Researcher: The target is the DUF304 domain-containing protein from Amycolatopsis thermoflava.

Target sequence: MPRWSLTLGHYTVTSRRIIVERRVNGFRVRRSELLTDLTTPKLLEDGSIAFGDPRDQENPGHRASGLLVPPLVLHKVPDAEHVLDLIRQAQRDARG

Starting minibinder: NLRKLYNEMKKVFKSIMRKVKGRKLSKSKKELLMALSEQFYNASKQYYELVELGINDFSEEELESEIAEIIDIFRKKEKILLA

Structure prediction before any mutation:
């Protein structure tokens, strides 16, 4: 059982992963990132939490397959400072 | 079988990328292609986690089913991208 959960409907933050799910053109797009694979998150001025530069959508920093994959961004995060601290702590714990 | 499904998914996705290379895509088609790329990335990462790292947050059977579904989606959406 996860020790904590994200309160946004499309985002789930666990002790191991951040999981995002959305629909595009009638099919489900799911993205699950290990906390240890993510960069240090940053709180943006609009209250979003970003794992990289959101403007680098064509050239994300992830090495898998050489694909253009946008950076992970959590939008409209309530209590974003608390969530950011929780994510950072979870990343430290996962890195051990 | 997981490896066969993963290799088929890679083959289908690479074929799509080759066919769209150099085409001028509308905004909606670019968004669709990005979504397909994200699905391929996610499934590839889950495969790597399971096979290479031994991380079994998902069962082999669950990943096989997900990859099979992704292949179907790739084949259907390829037609839209090339229309």
């Amino acid at each position: 059982m996860p020790r904590w959960s994200l309160t946004l409907g499309h985002y789930t933050v666990t002790s191991r992963r951040i999981i995002v799910e959305r629909r595009v053109n009638g099919f489900r797009v799911r993205r699950s990132e290990l906390l240890t694979d993510l960069t240090t998150p940053k709180l943006l001025e609009d209250g979003s939490i970003a794992f990289g530069d959101p403007r680098d959508q064509e050239n994300p920093g992830h090495r898998a397959s050489g694909l253009l994959v946008p950076p992970l961004v959590l939008h409209k995060v309530p209590d974003a400072e608390h969530v950011l601290d929780l994510i950072r702590q979870a990343q430290r714990d996962a890195r051990g | 079988n997981l490896r066969k499904l993963y290799n088929e998914m890679k083959k289908v996705f690479k074929s799509i990328m080759r066919k769209v290379k150099g085409r001028k895509l509308s905004k909606s088609k670019k968004e669709l292609l990005m979504a397909l790329s994200e699905q391929f990335y996610n499934a590839s990462k889950q495969y790597y986690e399971l096979v290479e790292l031994g991380i079994n947050d998902f069962s082999e059977e669950e990943l096989e089913s997900e990859i099979a579904e992704i292949i179907d989606i790739f084949r259907k959406k390829e037609k839209i991208l090339l229309a």

Modeller: Every structure and binding outcome here is a computational prediction, not a measurement.

Researcher: What does L36F/N56F do to the binder?

Modeller: Computed binding goes down, so the start remains the running best. On the binder's second helix, Phe36 rests against target Phe27 just as Leu36 does, while loop position 56 has no steady partner either way. The contacts offer no clear explanation.

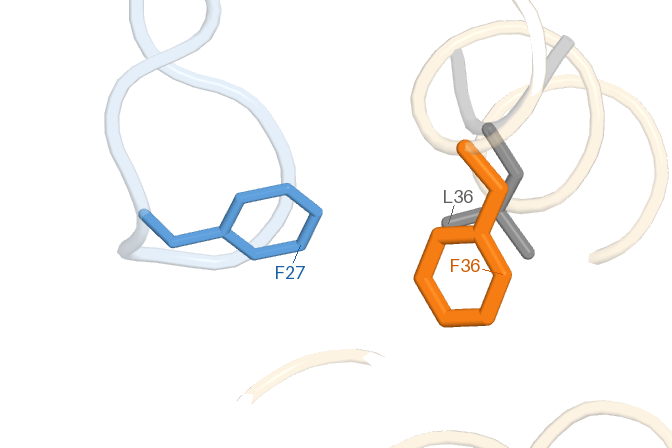
L36F beside target Phe27, with the old side chain gray, the new one orange and target residues blue. Each close-up shows one of several predicted models, with close polar atoms joined by dashes; the description keeps to bonds found in a majority of the models.

Researcher: And F40T/N42Y, both on the second helix?

Modeller: The pair lowers computed binding and is dropped. Thr40 loses the contact Phe40 makes with target Leu67. Tyr42 lies against target Val29, Arg30, Arg31 and Val69, but gives up Asn42's hydrogen bonds to the backbone of target Arg30 and Ser32. A small amide suits a strand's exposed backbone, and extra packing may not replace it.

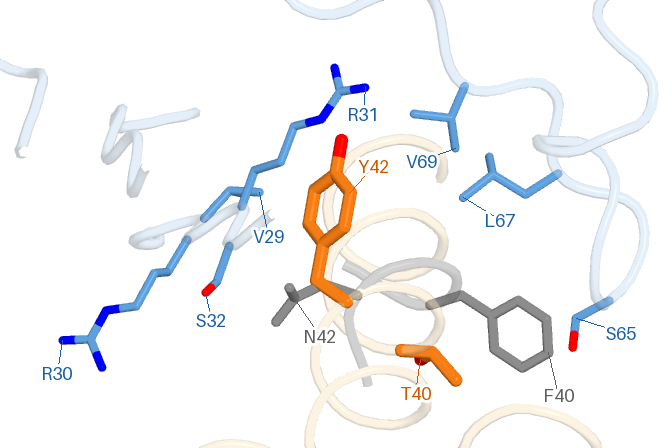
N42Y and F40T with target Val29 to Ser32, Ser65, Leu67 and Val69.

Researcher: How does E31M/D57P fare?

Modeller: Computed binding falls, and neither mutation stays. Binder Asp57, in a loop, forms salt bridges with target Arg16 and Arg17, whereas uncharged proline only brushes Arg17. Met31 loses Glu31's faint touch on target Val24. The missing charge pairing is a plausible cost.

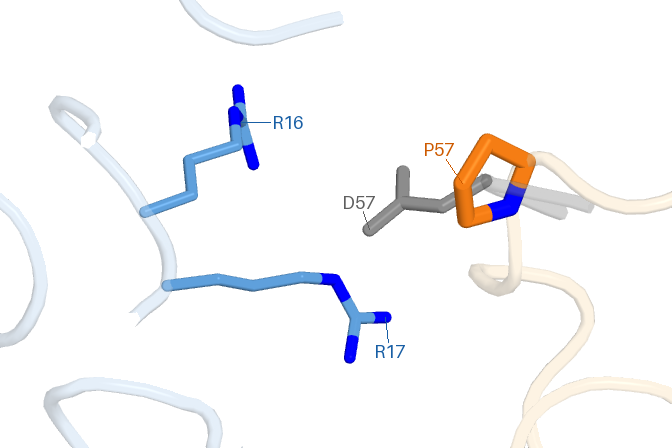
D57P next to target Arg16 and Arg17.

Researcher: What about F13A/D57N?

Modeller: Computed binding drops sharply, and the running best stands. No reliable bound arrangement emerges, so the new contacts are unknown. Alanine removes the first-helix ring that meets target Leu67, and asparagine removes the charge facing target Arg16 and Arg17. Either could matter.

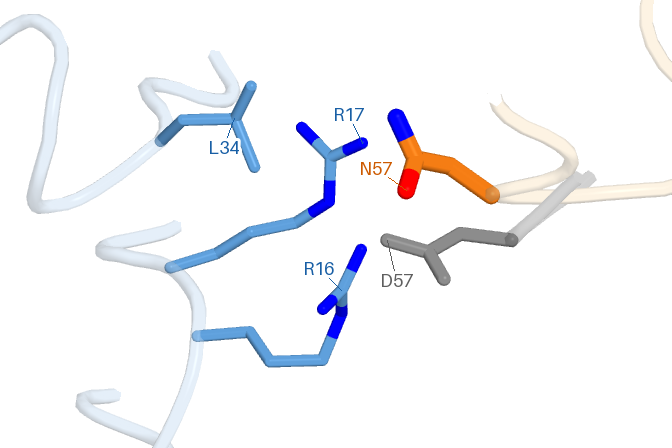
D57N, laid onto the earlier design's pose, with target Arg16, Arg17 and Leu34.

Researcher: What happens with Y41A/D57E?

Modeller: Down goes computed binding, so both are discarded. Binder Tyr41 hydrogen-bonds to target Glu33 and His62 and packs against Val69; of these partners, alanine keeps only His62, through a backbone bond. Glu57 retains the salt bridge to target Arg17 but trades Arg16 for Arg30 and Ser32. Losing the ring may hurt, though the longer acid could contribute.

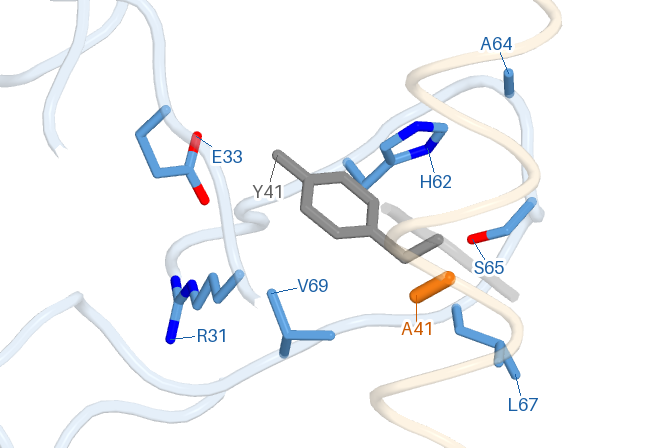
Y41A among target Arg31, Glu33, His62, Ala64, Ser65, Leu67 and Val69.

Researcher: And A35L/D57S?

Modeller: There is a large fall in computed binding, with no dependable pose, and the start is retained. Binder Ala35 sits against target Val24, where leucine may be too bulky. Serine also lacks Asp57's charge, so the causes cannot be separated.

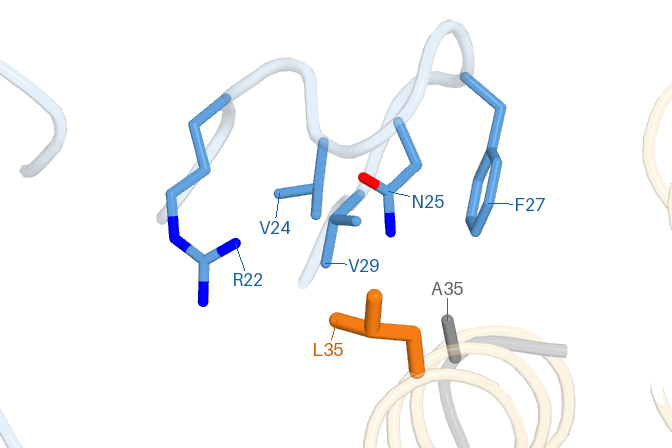
A35L near target Arg22, Val24, Asn25, Phe27 and Val29.

Researcher: What comes of Q39N/Q46L?

Modeller: Computed binding goes up, making this the running best. On the second helix, Asn39 keeps Gln39's hydrogen bonds to the backbone of target Arg28 and Arg30, while Leu46 only grazes target Arg17 and Ser32. Binder Ala35, Asn42 and Phe58 gain packing on target Phe27, Arg30 and Arg17, respectively. The shorter amide may let the helix settle closer, but neither mutation is tested alone.

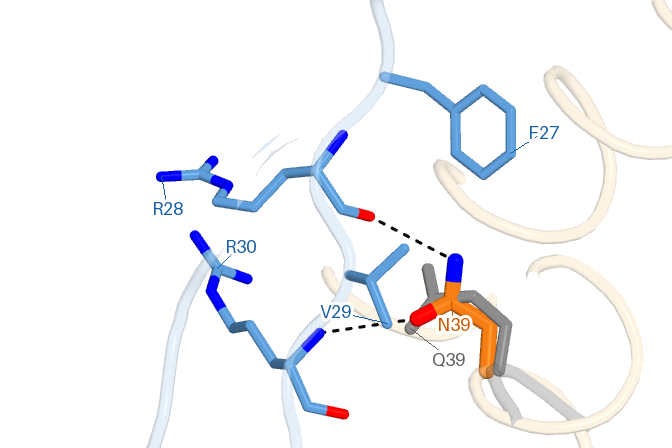
Q39N alongside target Phe27, Arg28, Val29 and Arg30.

Researcher: How does A35L/Y41H compare with that?

Modeller: Computed binding goes down steeply, and the pair is set aside. Leu35 still meets target Val24 but exchanges Phe27 for Val29. His41 packs against target His62 and Val69 without tyrosine's hydrogen bond to Glu33. Binder Asn39 also loses its bond to target Arg30's backbone. Both Leu35 variants fare badly, which suggests crowding, though each carries another mutation.

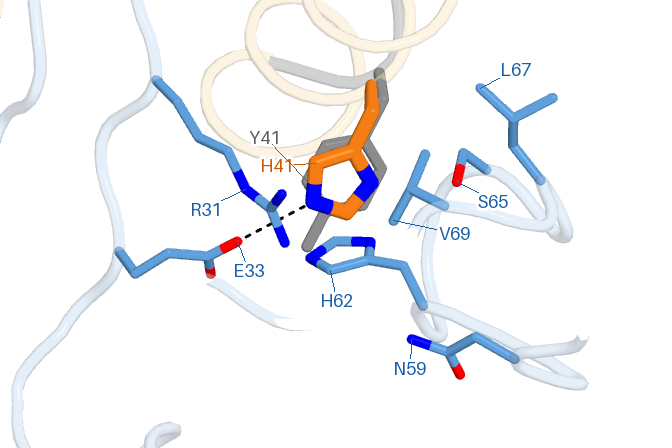
Y41H with target Arg31, Glu33, Asn59, His62, Ser65, Leu67 and Val69.

Researcher: What does F13S/F58M give?

Modeller: Lower computed binding, leaving the running best unchanged. Ser13 loses phenylalanine's contact with target Leu67, and Met58, in the loop, loses the contact with target Arg17. Binder Asp57's salt bridge to target Arg16 also disappears. As with Ala13, a small residue might support the binder's helices less well.

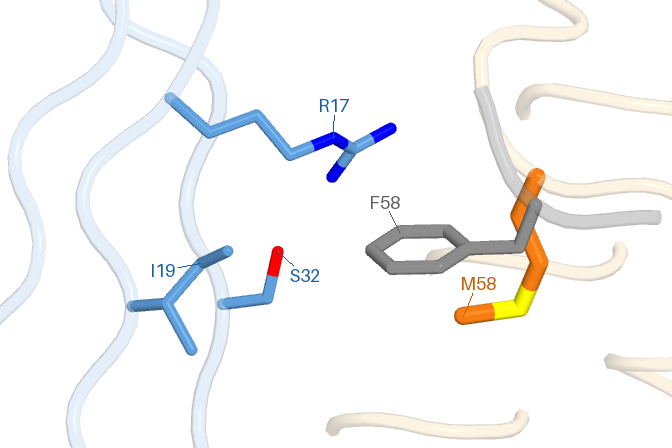
F58M near target Arg17, Ile19 and Ser32.

Researcher: And E49Q/E66M?

Modeller: Computed binding rises, and both mutations carry forward. Binder Glu49 pairs with target Arg17 but lies near the negative Asp37. Neutral Gln49 hydrogen-bonds to Arg17 and still packs on target Leu34, plausibly relieving repulsion. On the third helix, Met66 replaces a salt bridge to target Arg30 with packing, while binder Glu69 takes up that bridge.

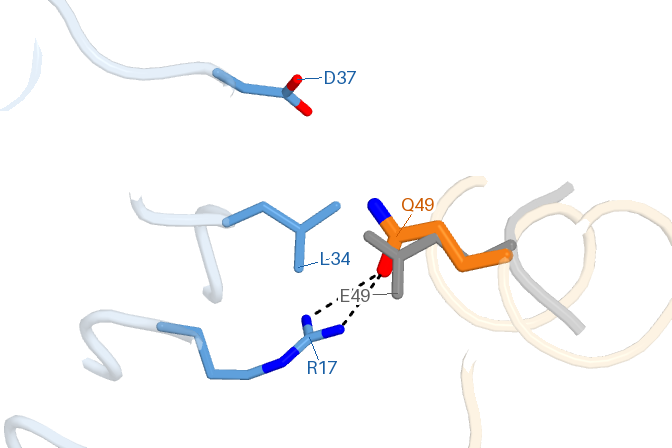
E49Q with target Arg17, Leu34 and Asp37.

Researcher: What is the effect of R18K/M66E?

Modeller: Computed binding stays about level, so the running best keeps Arg18 and Met66. First-helix position 18 has no steady target contact with either residue. Glu66 regains the salt bridge to target Arg30 as binder Glu69 loses it, apparently an even exchange. That hints that Gln49 matters more in the previous trial.

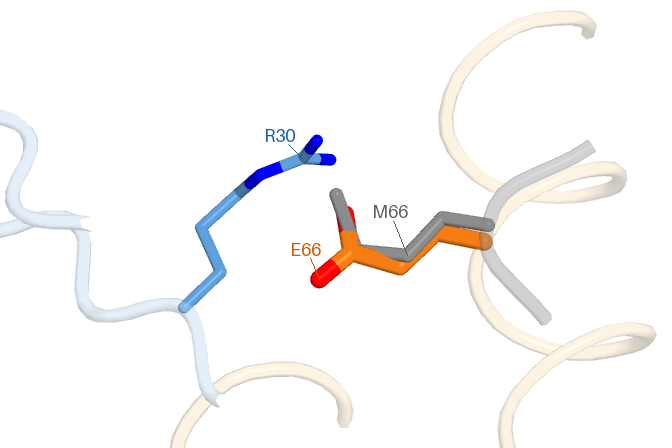
M66E beside target Arg30.

Researcher: How about L32T/L36R?

Modeller: Computed binding plunges, no trustworthy pose is found, and both are rejected. The two binder leucines pack against target Phe27. A small polar residue and a charged one probably make a poor seat for that ring.

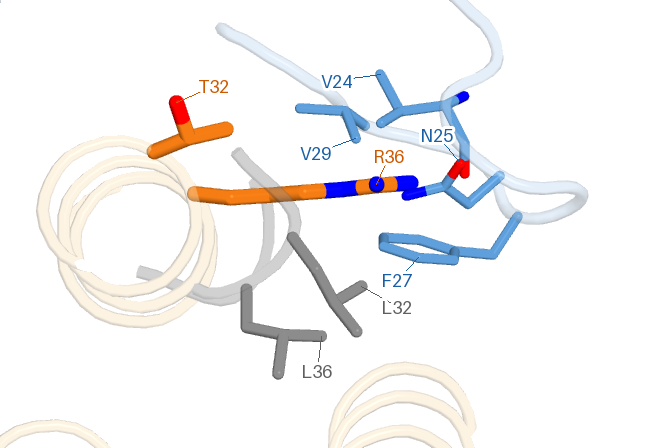
L32T and L36R, laid onto the earlier design's pose, with target Val24, Asn25, Phe27 and Val29.

Researcher: And L32V/D57A?

Modeller: This pair sends computed binding far down and is not kept. Val32 still reaches target Phe27 and also meets Asn25. Ala57 touches target Arg17 but loses the salt bridge, along with packing on Met1, Pro2 and Arg16. Every Asp57 replacement so far accompanies a decline, even glutamate, suggesting that both charge and length matter, although none is isolated.

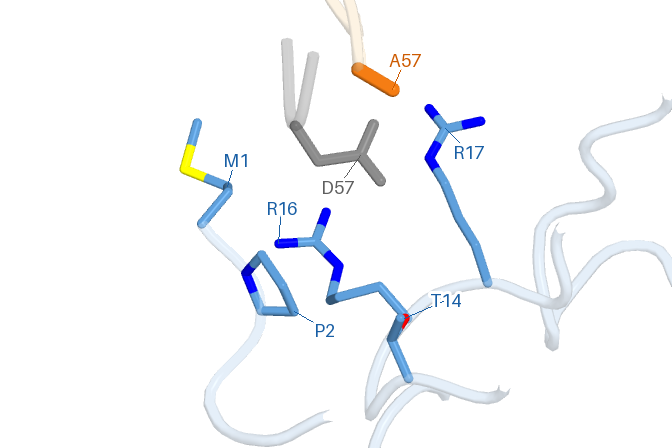
D57A with target Met1, Pro2, Thr14, Arg16 and Arg17.

Researcher: Where does M66E/K77I land?

Modeller: It raises computed binding and becomes the running best. Glu66 now forms salt bridges with target Arg28 and Arg30. On the third helix, Ile77 gives up lysine's hydrogen bond to target Asn25's backbone but keeps packing on Phe27. Since M66E brings no gain alongside R18K, a hydrophobic neighbor for that ring may be what helps, alone or together with Glu66.

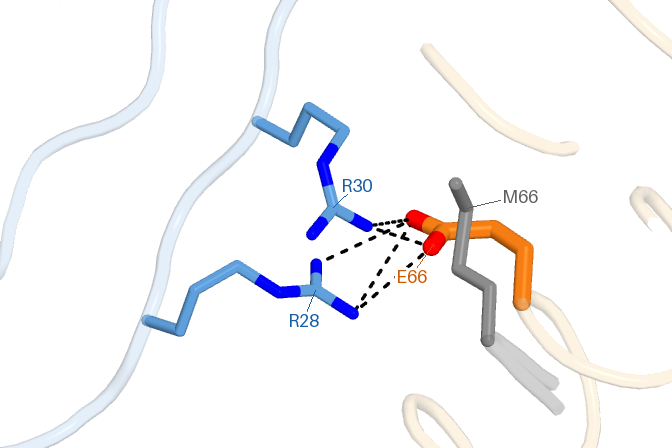
M66E with target Arg28 and Arg30.

Researcher: What about E38M/F58V?

Modeller: Computed binding climbs, so the running best takes both. Met38 forfeits glutamate's salt bridges to target Arg22 and Arg31, keeps packing on Val29 and Arg31, and adds Val69. Val58 has only a light touch on target Arg17, while binder Ser44 and Tyr48 gain contacts with target Ala64 and Arg63. A flexible hydrophobic chain may suit those target valines, though the credit cannot be divided.

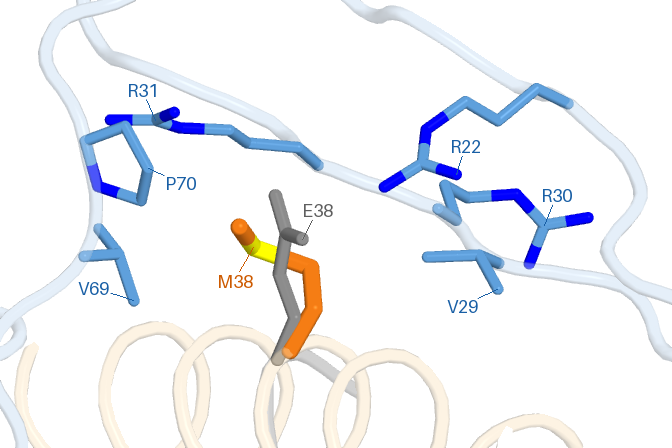
E38M among target Arg22, Val29, Arg30, Arg31, Val69 and Pro70.

Researcher: What does L32M/F40K do?

Modeller: It reduces computed binding and is dropped. Met32 keeps leucine's contacts with target Asn25 and Phe27. Phe40 packs against target Ser65 and Leu67, but lysine merely skims Ser65, and binder Met38 loses target Arg31 and Val69. A charge seems ill suited beside Leu67, though Met32 may share the blame.

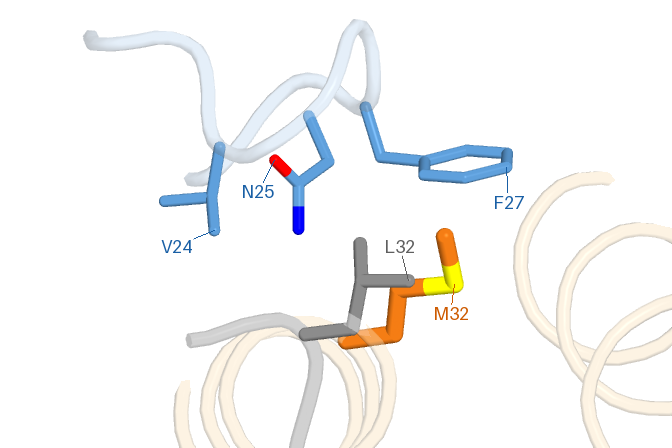
L32M near target Val24, Asn25 and Phe27.

Researcher: And F40L/I73R?

Modeller: Computed binding declines, and the running best holds. Leu40 keeps target Leu67 but loses Ser65. Third-helix Arg73 still packs on target Phe27 and adds a backbone hydrogen bond to Arg28, yet puts positive charge beside that arginine. Binder Asn39 loses hydrogen bonds to target Arg28's side chain and Arg30's backbone. Repulsion or the missing ring could be responsible.

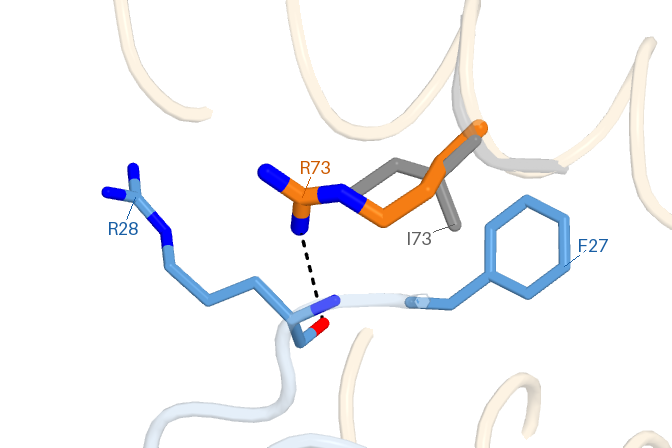
I73R against target Phe27 and Arg28.

Researcher: How does E31K/I77L turn out?

Modeller: Computed binding goes down, so neither is adopted. Lys31 packs on target Val24, which glutamate only grazes, and Leu77 meets target Phe27 as isoleucine does. Farther off, binder Ser44 and Tyr48 lose target Ser65 and Arg63. The contacts at the mutated positions do not explain the decline.

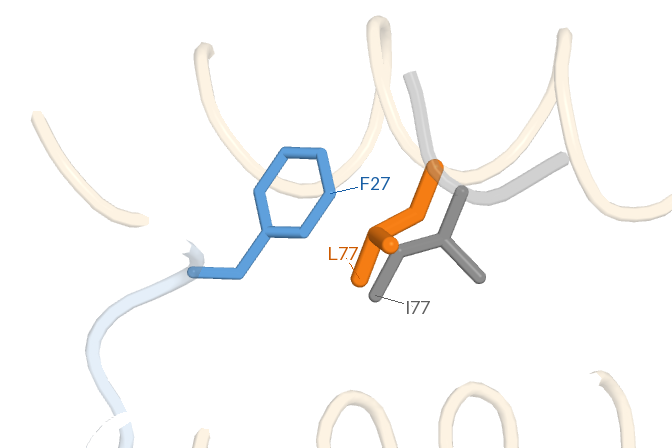
I77L beside target Phe27.

Researcher: Which design is best overall?

Modeller: The one reached with E38M/F58V. It carries E38M/Q39N/Q46L/E49Q/F58V/K77I, with position 66 back at glutamate. Its computed binding is far above the start's, and its interface is predicted with confidence.

Final sequence: NLRKLYNEMKKVFKSIMRKVKGRKLSKSKKELLMALSMNFYNASKLYYQLVELGINDVSEEELESEIAEIIDIFRKIEKILLA

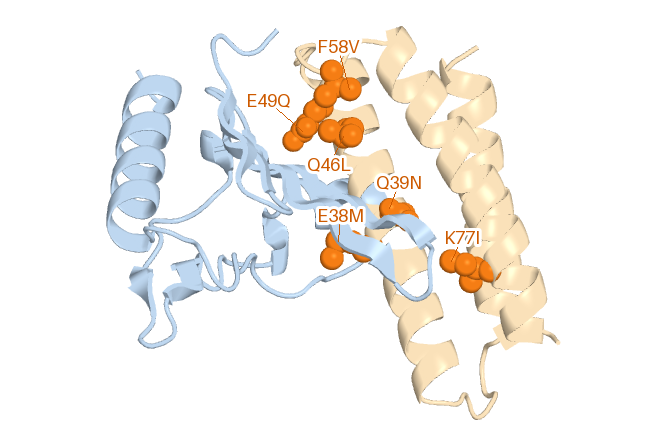
The final complex, with the target pale blue, the binder pale orange and side chains that differ from the start as orange spheres.

Researcher: What does this target want from a binder?

Modeller: The predictions favor a helix laid along the target's strand from Arg28 to Ser32, with small amides, binder Asn39 and Asn42, bonding to its backbone. Target Phe27 prefers hydrophobic company from binder Leu32, Ile73, Ile77 and Ile80, and target Val24 appears to leave room for little more than Ala35. Binder Phe13, Met38, Phe40 and Tyr41 supply large side chains for the patch around target Leu67 and Val69.

Charge is favored selectively: binder Asp57 by target Arg16 and Arg17, Glu66 and Glu69 by the Arg28 and Arg30 pair, and Lys45 by target Glu33, but neutral Gln49 near target Asp37.

The predictions argue against replacing Asp57, enlarging Ala35, removing the rings at binder positions 13, 40 and 41, or putting arginine at binder positions 36 and 73, near target Phe27. Because the mutations come in pairs, each preference remains an inference.